# Fitting a nanobody to an EF-Tu-like domain

How does a binder grip a sheet where greasy side chains sit among charged ones? Covering a hydrophobic surface usually pays, but burying a neighbouring charge is costly unless a partner replaces the lost water. That is the problem posed by our target, a translation elongation factor EF-Tu-like domain-containing protein.

The target sequence is: MVEEKIGIVEHFFTNVSVAAIKITDGELKVGDTVHFVGATTDFKQKIDSMEINRVPVQSVKPGDDVGIKVKERVREHDVVYKVPEE

The starting nanobody is: QVQLQESGGGLVQPGGSLRLSCTASESLSRLLRMGWYRQISGKERELVARIFIALGLADYSDSVKGRFTITRDNTKNTVYLQMNSLKRGDTAVYYCNAKERSIIDGPDIWGQGTQVTVSS

Predicted starting complex, target first:
């Protein structure tokens, strides 16, 4: 099954390990698995929470900027893919 | 097309405080980030503080952490830089900076700059 691009990393907040992600395509929901891919980045992570303006949200759509706590460092311009279920 | 209008610079003694303001010509919700850079004479422009509008999170350079605070007032389309415990090394031209939210990266937007001078 093919991973679909859903967004791009805009910034990484080192002190809280949060990625700022611009959603460009599709939809992302809590419980989805994403794949961060870049020159120095390659890992998958299940989304346990997402925040906009420090308030939890359950889903995001194209045009949204969202904060997601990540288990590994990401870099600006890394691409975010949605990993299909099953 | 977003335009930035700065104010609040001036002369202050070491240990004093100043508050800079920067007002955007459009809603802050149109911006990815907004904040302040400074240029110390003889050096390149450097980040001071910025806030990422949608997330409500801010970055600070190490040299200003604990002394400077960036805040925003969405109803006035304005960000503020509260600068406390000012040191002679904070003397610089301070530039308001913003980036519009877009699907494709666009250029940064700059204010004209305001002088902050810390001197006895």
């Amino acid at each position: 099954m093919v991973e679909e691009k859903i967004g791009i990393v805009e910034h990484f907040f080192t002190n809280v390990s949060v990625a700022a992600i611009k959603i460009t395509d599709g939809e992302l929901k809590v419980g989805d698995t994403v794949h961060f891919v870049g020159a120095t980045t390659d890992f998958k992570q299940k989304i346990d929470s997402m925040e906009i303006n420090r308030v939890p949200v359950q889903s995001v759509k194209p045009g949204d900027d969202v904060g997601i706590k990540v288990k590994e460092r990401v870099r600006e311009h890394d691409v975010v893919y949605k990993v299909p279920e099953e | 097309q977003v335009q930035l209008q700065e104010s609040g610079g001036g002369l202050v003694q070491p240990g004093g405080s100043l508050r800079l303001s920067c007002t955007a010509s459009e809603s802050l919700s149109r911006l990815l980030r907004m904040g302040w850079y400074r240029q110390i004479s003889g050096k390149e422009r450097e980040l001071v503080a910025r806030i990422f509008i949608a997330l409500g999170l801010a970055d600070y350079s190490d040299s200003v952490k604990g002394r400077f605070t960036i805040t925003r007032d969405n109803t006035k389309n304005t960000v503020y830089l509260q600068m406390n415990s000012l040191k002679r090394g904070d003397t610089a031209v301070y530039y308001c900076n913003a980036k519009e939210r877009s699907i494709i990266d666009g250029p940064d937007i700059w204010g004209q700059g305001t002088q902050v001078t810390v001197s006895s």

All structures and binding effects here are computed, not measured. Numbering is sequential along each chain and follows no antibody scheme. Each round modifies the parent sequence, the best design so far.

## L32Y + G56E

Binder L32, in CDR1, rests against target E10, while G56, in CDR2, grazes target N53 and R54. What happens when both grow?

The pair is disfavored by the calculation. No reliable pose emerges, and neither swap can be blamed separately.

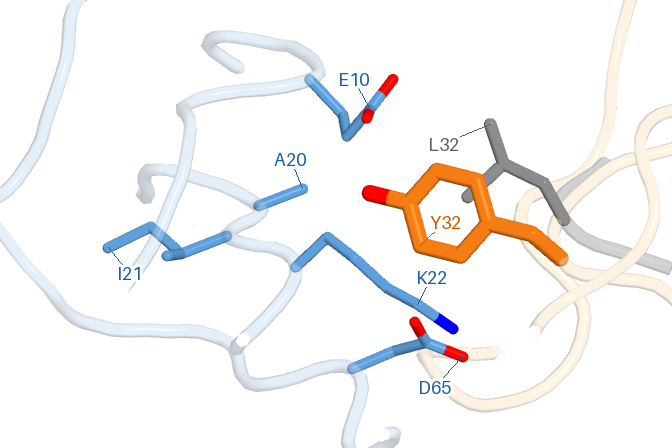
L32Y near target E10, K22 and D65, with the old side chain gray, the new one orange and the target blue. Only one of the repeated predictions is pictured each time, with dashes for its possible hydrogen bonds; a bond that most other predictions lack is treated as absent in the text.

## G56Y

Glycine has no side chain to offer target N53 and R54. How does tyrosine alone fare at binder position 56?

It comes out behind in the prediction. The model cannot place this variant with confidence, so contacts offer no explanation.

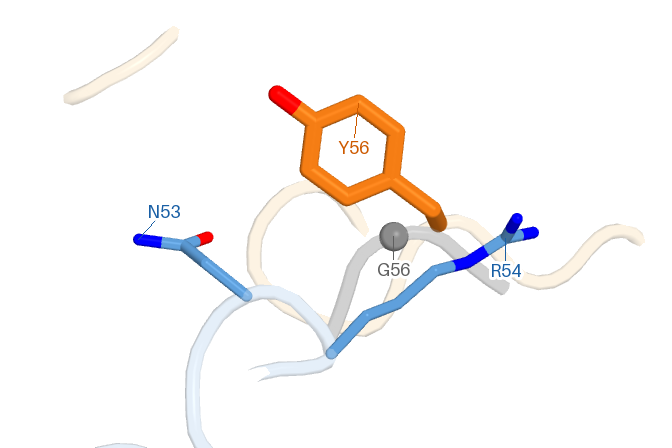
G56Y beside target N53 and R54.

## F52N + I104Y

Binder F52 lies against target H11 and F13, and I104, in CDR3, only brushes target K22. What comes of removing a ring from one loop and adding one to another?

The variant is predicted to bind more weakly, and its placement is uncertain. Asparagine probably covers the target's rings poorly, though I104Y may contribute.

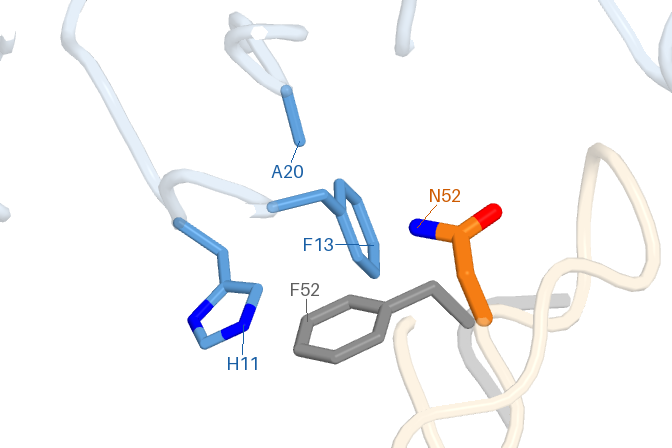
F52N overlaid on the parent's pose, near target H11, F13 and A20.

## A54Q + D105Y

Binder A54 touches target D65 and forms a backbone-to-backbone hydrogen bond with target N53. Binder D105 has no lasting contact. How do larger residues do here?

They are favored by the calculation, and both enter the parent sequence. Q54 keeps alanine's contacts, reaches target I52 and hydrogen-bonds to the D65 backbone, while Y105 meets target H77. Either swap could account for the gain.

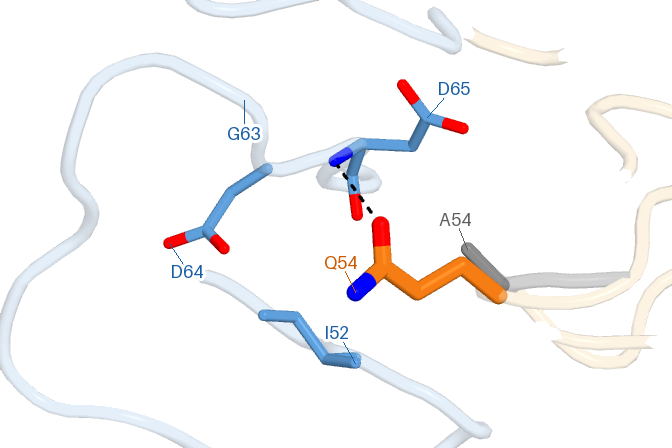
A54Q among target I52, G63, D64 and D65.

## L32T

Binder L32 sets a hydrocarbon against the acidic target E10. What does a smaller, polar threonine change?

This design is predicted to bind far more tightly and becomes the parent sequence. T32 still touches E10 and now hydrogen-bonds to target K22, suggesting that a compact hydroxyl-bearing residue suits these charged surroundings.

The effect spreads: binder K99 gains a salt bridge to target E10, binder R50 a hydrogen bond to target H11, and binder I104 contact with target I8. Meanwhile binder D59 leaves target F13, and binder R101 loses its salt bridge to target D65.

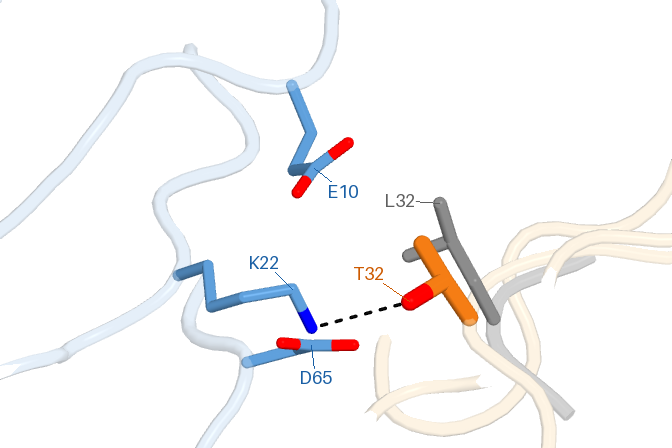
L32T beside target E10, K22 and D65.

## T32D + R50Y + D59Y

Binder T32 contacts target E10 and K22, while binder R50 and D59 both hydrogen-bond to target H11. Can an aspartate and two tyrosines take over these jobs?

The prediction puts them far behind, with no dependable pose. Aspartate may be repelled by target E10 and D65, and the tyrosines may disrupt the bonds to H11.

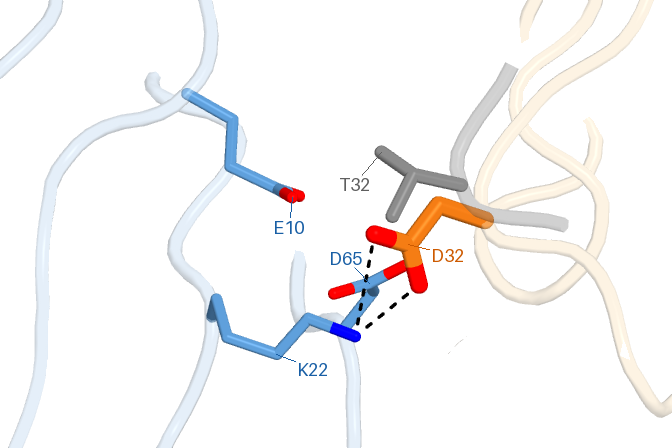
T32D beside target E10, K22 and D65.

## R33Y + Q54S + G56Y

Binder R33 skims target E76, Q54 bonds to the backbone of target N53 and D65, and G56 hardly meets target N53 and R54. What happens when all three change together?

The combination comes out ahead in the prediction and is carried forward. S54 keeps the backbone bonds, Y56 lies against N53 and R54, and Y33 makes no persistent contact. Binder T32 trades its contact with target E10 for packing and a hydrogen bond with D65. Binder R50 leaves target H11 for a salt bridge with E76.

G56Y alone was disfavored in an earlier parent, so its value seems to depend on its neighbours, and no single swap earns the credit.

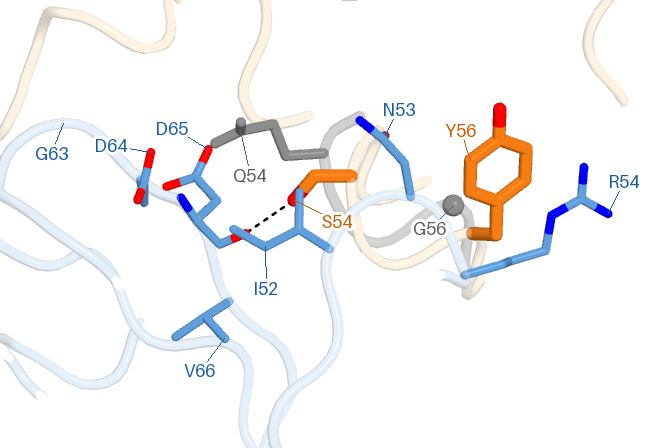
Q54S + G56Y near target I52, N53, R54 and D65.

## L55A + D59N

Binder L55 nestles among target F13, A20, V66 and G67, and binder D59 hydrogen-bonds to target H11. What follows from trimming one and neutralizing the other?

The calculation strongly disfavors the pair and finds no convincing pose. Alanine plausibly leaves a hydrophobic hollow unfilled, although the lost charge could also matter.

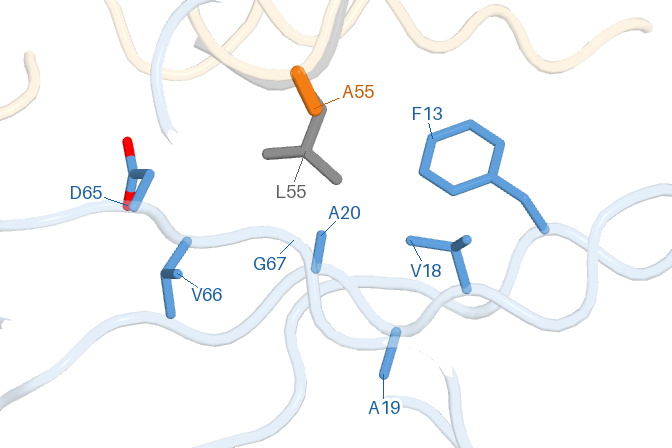
L55A overlaid on the parent's pose, near target F13, A20, V66 and G67.

## L55M

Methionine is hydrophobic too, but unbranched and more flexible. How does it serve in leucine's place among target F13, A20, V66 and G67?

Predicted binding is much weaker. M55 keeps A20, V66 and G67 and touches target D65, but loses F13. The hollow appears to select for shape as well as greasiness.

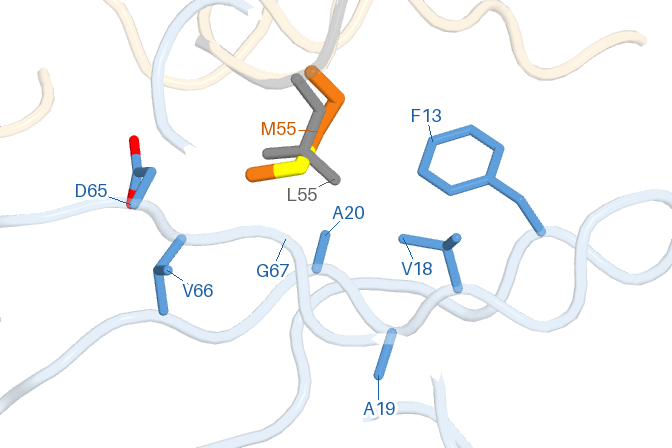
L55M among target F13, A20, D65, V66 and G67.

## L31N + L57K

Binder L31 makes only glancing contact with target D65, whereas L57 covers target F13 and V18. What if both leucines turn polar?

The variant falls far behind in the prediction and cannot be placed reliably. A lysine charge against that nonpolar patch is the likelier cause, but this round does not isolate it.

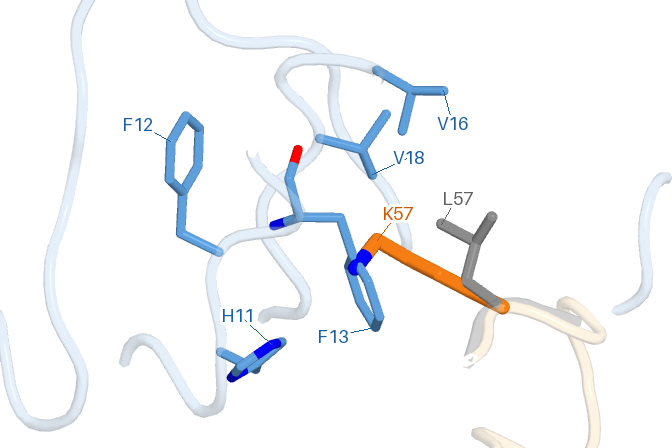
L57K overlaid on the parent's pose, near target F13, V16 and V18.

## L57I

Isoleucine has leucine's atoms, with the branch nearer the backbone. Does that matter where binder L57 meets target F13 and V18?

It does: the swap is heavily disfavored by the calculation. I57 retains F13 but loses V18, and a restored salt bridge from binder R101 to target D65 does not compensate. Leucine's forked tip probably spans the patch better.

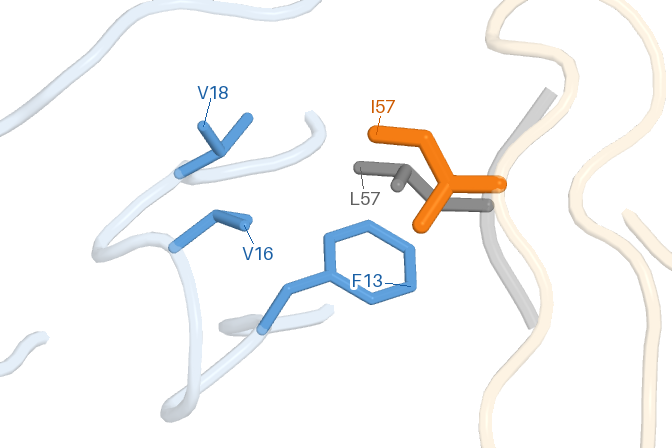
L57I beside target F13, V16 and V18.

## F52M + L55R

Binder F52 covers target H11, F13 and A20, next to L55 in its hollow. How do two long, flexible side chains compare?

They are predicted to bind much more weakly, with no trustworthy pose. Burying arginine's charge is likely expensive, and methionine lacks phenylalanine's flat face.

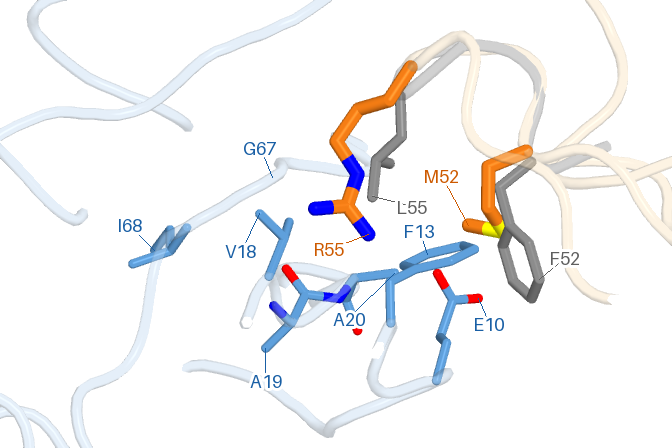
F52M + L55R overlaid on the parent's pose, near target E10, F13, A20 and G67.

## S54G

Binder S54 hydrogen-bonds to the backbone of target N53 and D65. What does removing its side chain do?

Glycine comes out far behind in the prediction, and the pose is unresolved. Alanine served here earlier without a hydroxyl, so the cost may involve a floppier CDR2 as well as any lost bond.

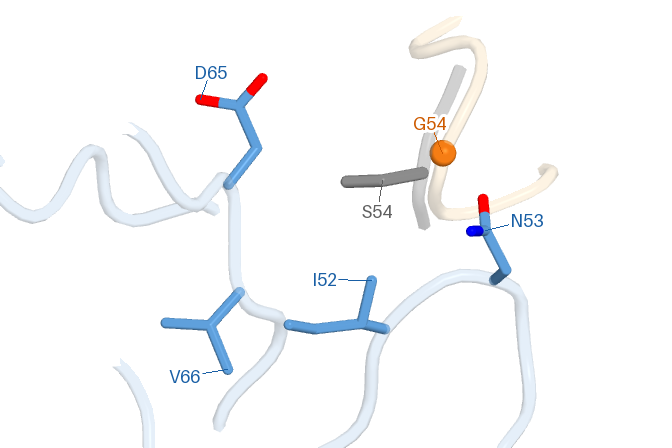
S54G near target I52, N53, D65 and V66.

## Y56F + Y105F

Binder Y56 leans on target N53 and R54, and Y105 now sits against target I8. What is the effect of deleting both hydroxyls?

The calculation disfavors it. Both rings keep their partners, so the contacts do not explain the difference.

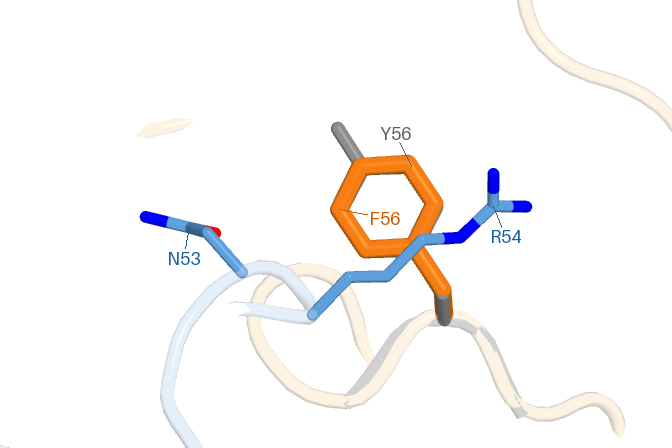
Y56F beside target N53 and R54.

## L55I + Y56S + L57Y

Binder L55 fills the hollow, Y56 covers target N53 and R54, and L57 spans target F13 and V18. What if bulk is redistributed along this stretch?

The result is predicted to bind far more weakly. Yet I55 keeps leucine's partners, S56 makes a backbone hydrogen bond with R54, and Y57 adds target V16 and R54. Binder T32 shifts its packing from target D65 to E10, and binder R101 regains its salt bridge to D65. These contacts leave the loss unexplained: touching more residues need not mean fitting better.

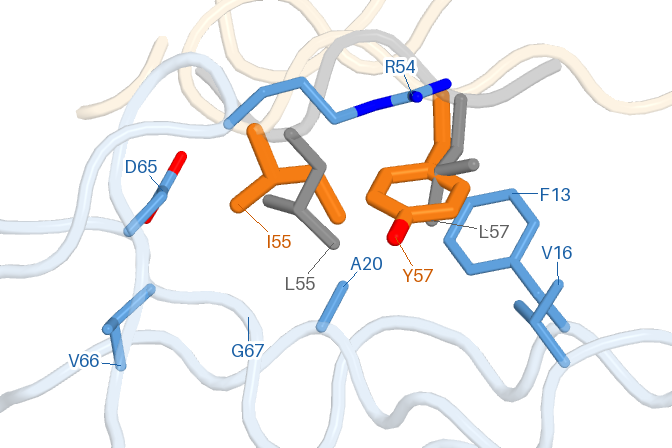
L55I + L57Y among target F13, V16, A20, R54 and V66.

## L31I + F52N + L57A

Binder L31 just reaches target D65, F52 covers target H11, F13 and A20, and L57 lies on target F13 and V18. How does the design respond to one isomer and two smaller residues?

It is strongly disfavored by the calculation, which settles on no clear pose. Uncovering F13 is a plausible cause, though the swaps cannot be separated.

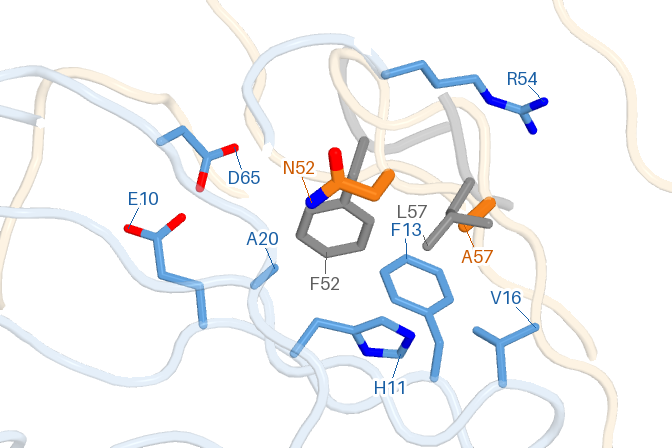
F52N + L57A near target H11, F13, V16 and A20.

## What this target wants

The best design carries L32T + R33Y + A54S + G56Y + D105Y and is predicted to bind far more tightly than the start, with a confidently modelled interface.

Its sequence is: QVQLQESGGGLVQPGGSLRLSCTASESLSRLTYMGWYRQISGKERELVARIFISLYLADYSDSVKGRFTITRDNTKNTVYLQMNSLKRGDTAVYYCNAKERSIIYGPDIWGQGTQVTVSS

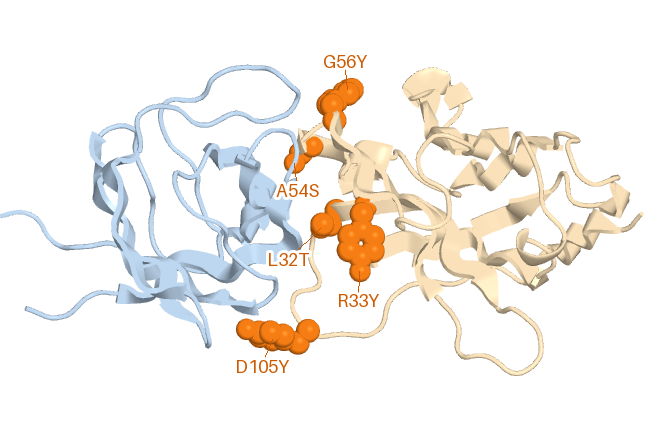
The final complex, with the target pale blue, the binder pale orange and side chains that differ from the start as orange spheres.

The predictions favor a hydrophobic CDR2 core around target F13, made of binder F52, L55 and L57. Even the conservative swaps L55M and L57I cost heavily, and every variant that puts a small, polar or charged residue in this core falls behind.

Around the core, they favor polar partners. Threonine at binder position 32, the only gain traced to a single swap, bonds to target K22 and D65. Serine at 54 holds the target's backbone, and glycine there is to be avoided. Binder R50, D59 and K99 pair with target E76, H11 and E10, respectively, and binder R101 bonds to target K22 and G63, though none of these is tested alone.

At the rim, tyrosines at binder positions 56 and 105 are together preferred to phenylalanines, with Y56 favored only in the company of other swaps. Overall, the calculation favors preserving the core's exact shape and offering hydrogen bonds to the charges around it.